Designing a nanobody against the Clp protease adaptor ClpS

The surface of ClpS that this nanobody covered was mostly helical, with an adjoining stretch of loop, and it mixed aromatic and aliphatic side chains with acidic and other polar ones. The target was the Clp protease adaptor protein ClpS from a Chlorobiota bacterium, possibly a single domain of it. Every structure and binding outcome here is a computed prediction, with no affinity measurement behind it.

Target sequence: MFLMHSTEQAPDILEIYEIETVDSQNANGNGNVILFNDDYHTFDDVIVQILKATHCSIQKAEQYTWEVHNNGKSNVFQGSIVDCLFVSAVLEEIDLKTHIEY

Starting nanobody: QVQLVESGGGLVRTGGSLRLSCAASGSIHKDYIFKWYRQAPGLQREWIATILVLGYVQYASSVEGRFTGSRENEETVYLYLNNLEPEDTAVYYCEVFNLNELEYYWGQGTQVTVSS

Structure prediction before any mutation:
Amino acid sequence: MFLMHSTEQAPDILEIYEIETVDSQNANGNGNVILFNDDYHTFDDVIVQILKATHCSIQKAEQYTWEVHNNGKSNVFQGSIVDCLFVSAVLEEIDLKTHIEY
Amino acid sequence: QVQLVESGGGLVRTGGSLRLSCAASGSIHKDYIFKWYRQAPGLQREWIATILVLGYVQYASSVEGRFTGSRENEETVYLYLNNLEPEDTAVYYCEVFNLNELEYYWGQGTQVTVSS
């Protein structure tokens, strides 16, 4: 469940995925970036970061954020493994939790 | 710049209902995320609800089931306050986040007073 922007914050445990990639062989990509729910970010924070990471429409970023809120996770990007690493890194700049499926 | 106008506050008895409204104007780009907050005397401001661009609504647990947020259009949202209790007495504020500008705007607030 995402929270409003508030003065109440708790420490978070950051999970970082580092993946060595040979993505040049898979240009169309079977990689997926899965974004997970947390109790520390507001909807605003998440929507803005998805826009920054994926360059999707505002409507899509909002839809993904709502999916994460309701279902606990959302597939917010599909592409090459190299691109997924980049998207994941941008999302994790603000300590969002991601996982790359390939 | 975005201007916010809240309205609909007032004095109501326990168990009563009110409808608050917030209208935003002044930007040609209208991807607005609206939020409702309240602040009772001597307490910190409390988040109540977030109304997203597409009309999805997230509620604080303290008001879920009693309050309903809705989006009338790109520029106007409502907050329906039902089954009001004296503990709901507060100034209710609207905040807008404009996703196109990445800027936050606040209204002046509207007073809700719930009497026994």

Residues are numbered sequentially along each chain, not by an antibody scheme. Each mutant was made from the best design so far, called the template, and compared with it.

The first mutant changed the nanobody's Leu52 to Val, in CDR2, and was predicted to bind more tightly. Leucine had rested against the target's Phe43 and Glu62; valine kept both and also reached Ile47. The shorter side chain may have let the nanobody settle differently, for the pose shifted. Its Lys35 now packed against the target's Asp44, Trp47 against Thr42 and Tyr56 against Glu62. In exchange, its Phe97 and Tyr104 gave up packing and a hydrogen bond, respectively, with Asp44, and Leu99 left Ile47. This mutant became the template.

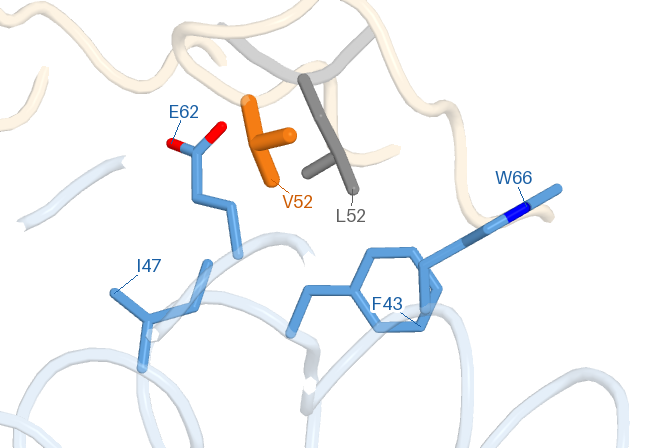
Leu52 to Val, with the old side chain gray, the new one orange, and target residues Phe43, Ile47, Glu62 and Trp66 blue. In every panel, a dashed line is a polar contact in that particular model; a bond that most other predictions lack is treated as absent in the text.

Changing Lys35 to Asn in CDR1 together with Tyr104 to Val in CDR3 was predicted to impair binding severely. Lys35 had formed a salt bridge with the target's Asp44, which Tyr104 only grazed, and the mutant could not be placed reliably on ClpS. Short, neutral asparagine cannot replace a charge pair, making it the likelier cause, though the two edits were not separated.

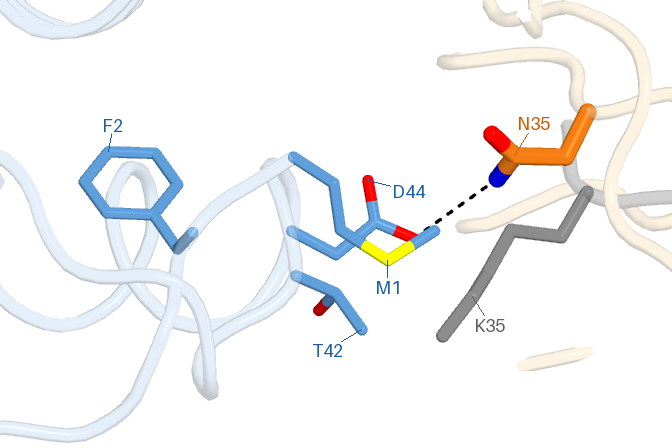
Lys35 to Asn, near the target's Thr42 and Asp44.

The pair Asp31 to Leu in CDR1 and Glu95 to Gly in CDR3 was also expected to hurt badly. Asp31 had lain against the target's Ile58, while Glu95 had no lasting contact, and the mutant had no dependable pose. Leucine would seem a good partner for isoleucine, so the contacts did not explain the loss. Glycine might have loosened the base of CDR3.

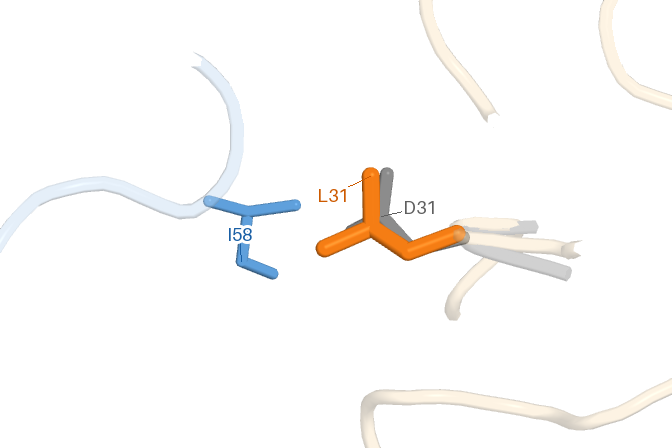
Asp31 to Leu, beside the target's Ile58.

With Val52 changed to Lys, the nanobody was predicted to bind far more weakly, and its position on ClpS became uncertain. Valine had fitted among the target's Phe43, Ile47 and Glu62. Although that glutamate offered an opposite charge, lysine was probably too long and polar for a spot lined by two hydrophobic side chains.

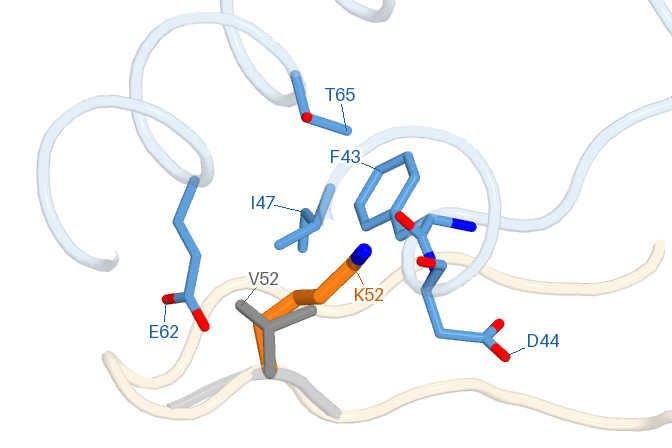
Val52 to Lys, laid onto the template's pose near the target's Phe43, Ile47 and Glu62.

Tyr56 to Arg, also in CDR2, was predicted to impair binding greatly. The tyrosine ring had packed against the target's Glu62 and Trp66, whereas the arginine mutant yielded no trustworthy complex. Arginine can pair with glutamate and lie over tryptophan, but here its flexible chain apparently could not stand in for a rigid ring.

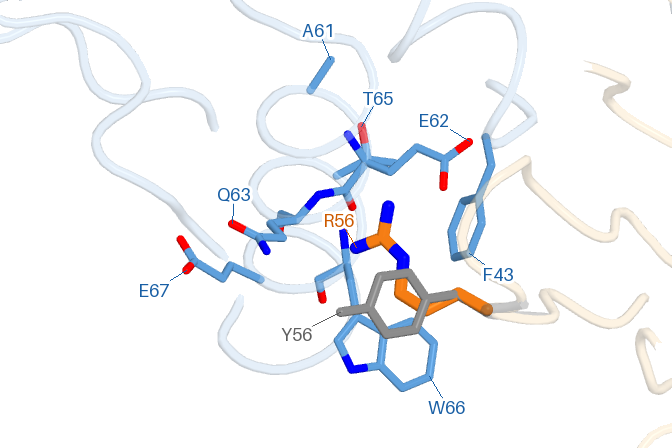
Tyr56 to Arg, laid onto the template's pose near the target's Glu62 and Trp66.

Trimming Thr50 to Ser in CDR2 was expected to hurt, plainly though not drastically. Threonine had brushed the target's Thr42, Phe43 and Asp44, and serine kept no consistent contact. The missing methyl group may have filled a little space or helped hold the strand in shape.

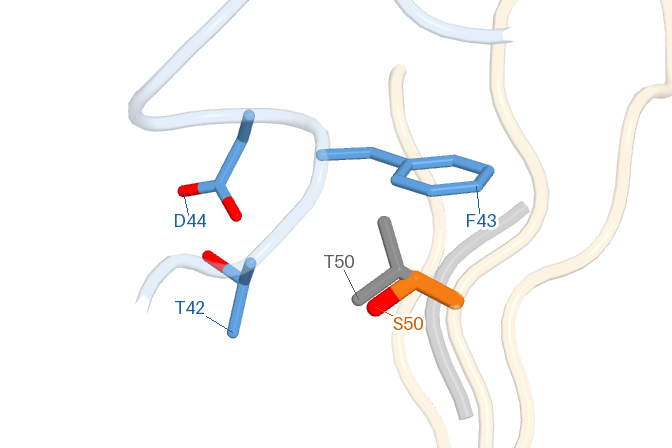
Thr50 to Ser, with the target's Thr42, Phe43 and Asp44.

A mutant carrying Tyr56 to Val was predicted to bind much more weakly. No convincing pose remained to replace the one in which tyrosine met the target's Glu62 and Trp66. Valine is hydrophobic but small, suggesting that this position needed a ring's reach and broad face.

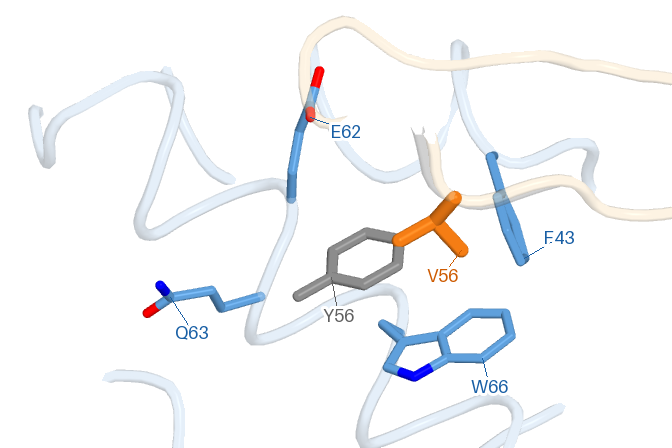
Tyr56 to Val, laid onto the template's pose near the target's Glu62 and Trp66.

Lengthening Val53 to Ile in CDR2 was expected to hurt a great deal. Valine had touched the target's Ile58 and Glu62, with a backbone hydrogen bond to the latter, but the mutant could not be positioned with confidence. One extra carbon may have crowded the loop enough to disturb that bond.

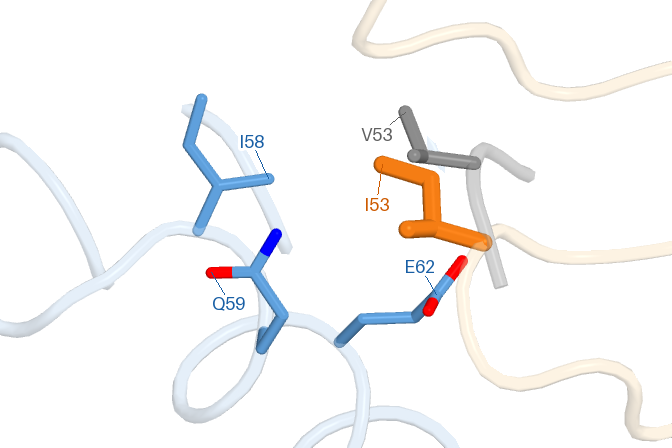
Val53 to Ile, with the target's Ile58, Gln59 and Glu62.

Leu54 to Asp in CDR2, combined with Phe97 to Met in CDR3, was predicted to weaken binding sharply. Leu54 had covered the target's Gln59 and Glu62 and made a backbone hydrogen bond to Glu62, while Phe97 had rested on Val48. The mutant had no reliable pose. An aspartate beside Glu62 would bring like charges together, a plausible cause, although the methionine could have contributed.

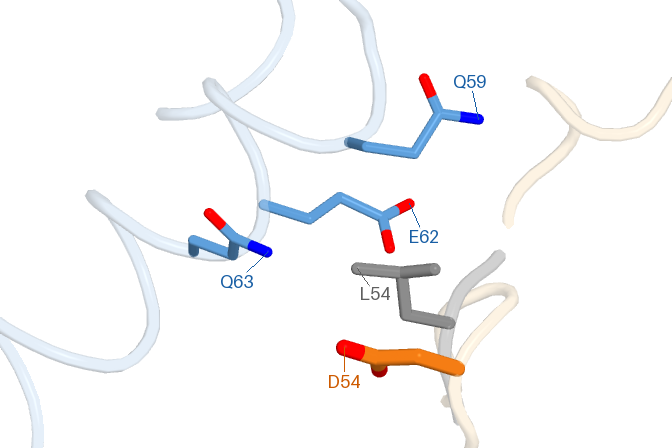
Leu54 to Asp, laid onto the template's pose near the target's Gln59, Glu62 and Gln63.

Putting Pro in place of Val52 was predicted to impair binding heavily, leaving no credible counterpart to valine's packing on the target's Phe43, Ile47 and Glu62. Proline is compact and nonpolar, but it restricts the backbone and lacks an amide hydrogen. It may have distorted CDR2 just ahead of the residues that bonded to Glu62.

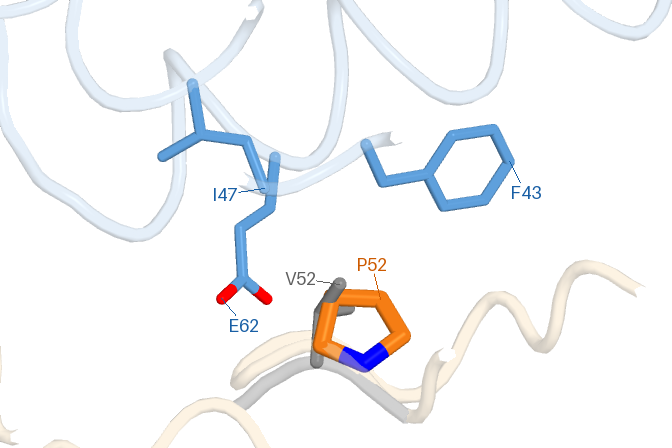
Val52 to Pro, laid onto the template's pose near the target's Phe43, Ile47 and Glu62.

Tyr104 to Asp was predicted to leave binding about the same, and the template was kept. Tyrosine had only skimmed the target's Asp44, and aspartate made no steady contact, presumably staying too distant for repulsion to matter. This tolerance pointed further toward Lys35 to Asn as the trouble in the earlier pair, without proving it.

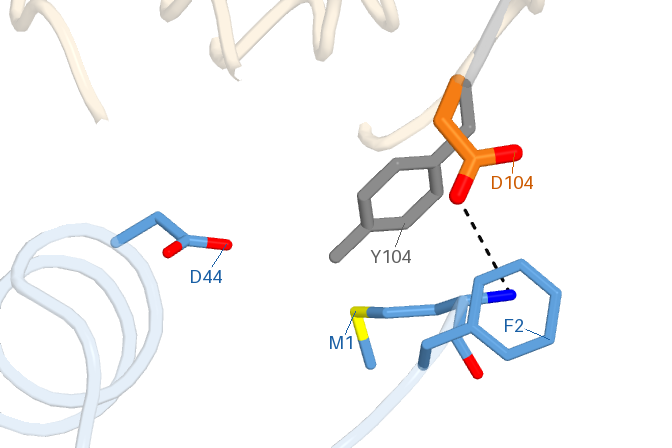
Tyr104 to Asp, with the target's Met1, Phe2 and Asp44.

On its own, Leu54 to Thr was expected to hurt severely. Leucine's contacts with the target's Gln59 and Glu62 gave way to an uncertain pose. Threonine carries no charge, so repulsion could not account for every loss at this position. Both threonine and aspartate are shorter and more polar than leucine, and probably covered the helix less well.

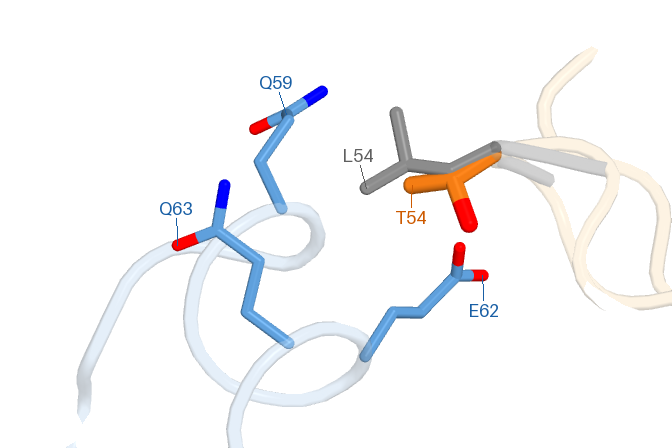
Leu54 to Thr, laid onto the template's pose near the target's Gln59, Glu62 and Gln63.

The mutant with Asp31 to Ala and, in CDR3, Leu99 to Val was predicted to bind far more weakly. Both original side chains had pressed on the target's Ile58, and no dependable complex emerged once they were shortened. Together the edits may have left Ile58 uncovered, but neither could be blamed alone.

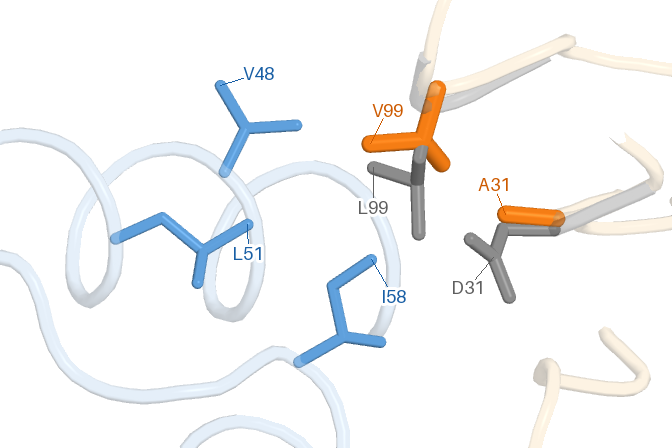
Leu99 to Val and Asp31 to Ala, laid onto the template's pose near the target's Val48, Leu51 and Ile58.

Tyr56 to Phe, made along with Asn100 to Arg in CDR3, was predicted to improve binding. Phenylalanine preserved the packing on the target's Glu62 and Trp66, suggesting that tyrosine's hydroxyl was dispensable. Asn100 had made no stable contact, whereas the longer arginine reached the target's Ile58. Either edit or both could have supplied the gain, and both passed into the new template.

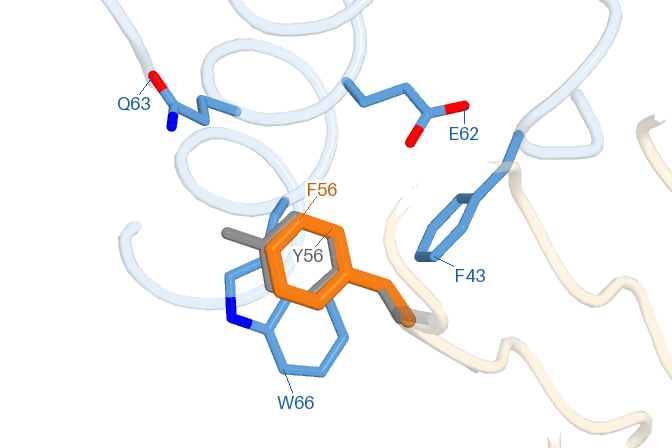
Tyr56 to Phe, with the target's Phe43, Glu62, Gln63 and Trp66.

Val57 to Ile, in CDR2, was predicted to impair binding greatly. Valine and isoleucine alike made only glancing contact with the target's Phe43 and Trp66, so the contacts offered no explanation for a loss this large.

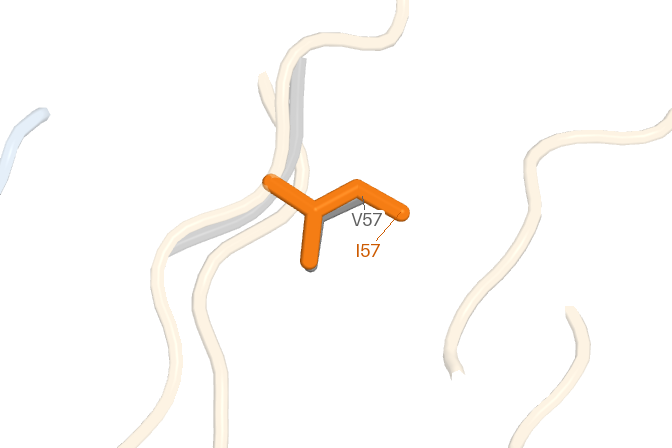
Val57 to Ile, with no target residue close enough to be drawn.

Exchanging Phe56 for Asn gave a mutant predicted to bind much more weakly. The ring had lain on the target's Glu62 and Trp66, and without it the pose was again unreliable. Charged, small hydrophobic and small polar replacements had now all fared poorly, consistent with a need for an aromatic ring.

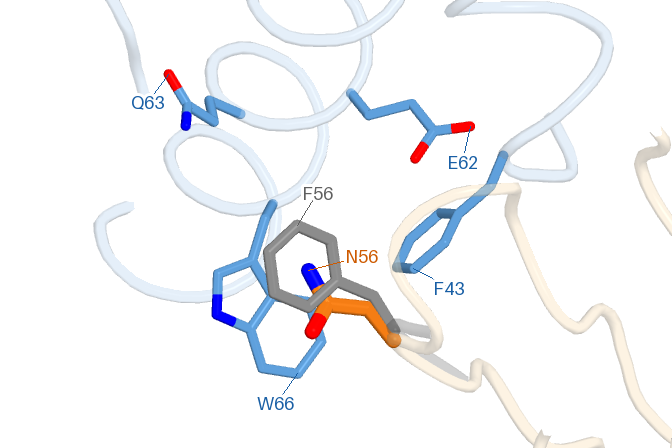
Phe56 to Asn, laid onto the template's pose near the target's Glu62 and Trp66.

Phe97 to Leu was expected to help. Phenylalanine had packed against the target's Val48, while leucine only brushed Val48 and Asp44. The new contacts arose elsewhere in CDR3: Leu99 regained the target's Ile47, Leu102 met Val48, and Tyr104 recovered its hydrogen bond to Asp44. Removing the bulky ring probably let the loop sit closer to the helix, and the edit was kept.

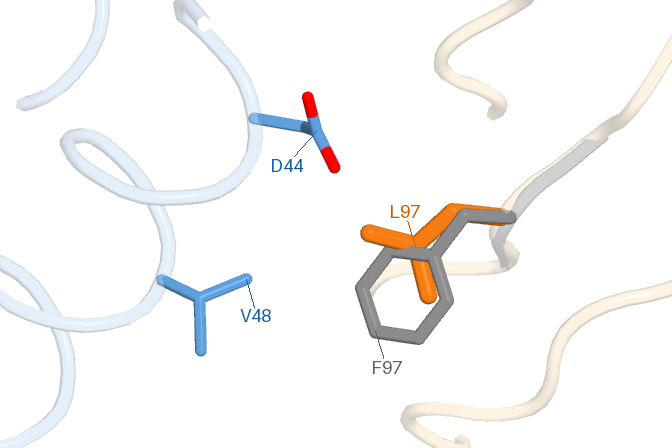
Phe97 to Leu, with the target's Asp44 and Val48.

That mutant was the best design overall, carrying Leu52 to Val, Tyr56 to Phe, Phe97 to Leu and Asn100 to Arg. It was predicted to bind far more tightly than the starting nanobody, with a confidently modelled interface, although Arg100 was no longer among its main contacts.

Final nanobody: QVQLVESGGGLVRTGGSLRLSCAASGSIHKDYIFKWYRQAPGLQREWIATIVVLGFVQYASSVEGRFTGSRENEETVYLYLNNLEPEDTAVYYCEVLNLRELEYYWGQGTQVTVSS

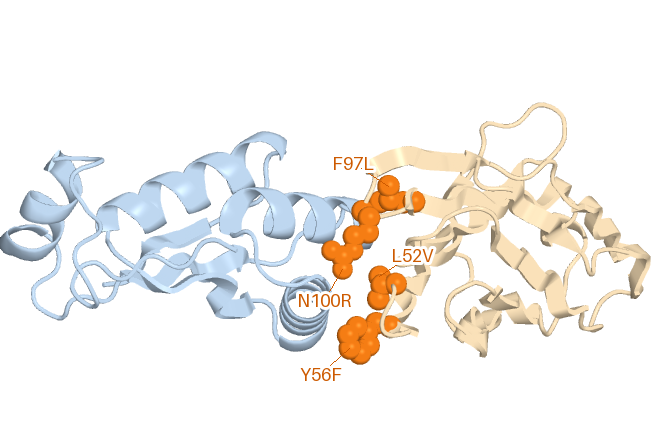
The final complex, with ClpS pale blue, the nanobody pale orange, and side chains that differ from the start as orange spheres.

The predictions favored a nanobody whose CDR2 fitted closely around the target's Glu62. That meant a compact valine at 52 against the target's Phe43 and Ile47, valine at 53 and leucine at 54 with their backbone hydrogen bonds to Glu62, and an aromatic ring at 56 against Trp66. Threonine at 50 and valine at 57 were preferred despite their light contacts.

Around the target's Asp44, the favored design kept a salt bridge from Lys35, although that residue was never edited alone. The nanobody's Ile33, Trp47 and Gln58, never edited at all, added contacts along the target's His41 to Ile47 stretch. Leucine was preferred to phenylalanine at 97, with the nanobody's Leu99 and Leu102 covering the hydrophobic Ile47, Ile58 and Val48 of ClpS, and its Asp31 also meeting Ile58.

The predictions argued against lysine or proline at 52, short polar residues at 54, loss of the ring at 56, and even one added carbon at 53 or 57. Despite the acidic residues on this surface, positive charges at 52 and 56 were disfavored, and close fit appeared to matter more there than charge pairing.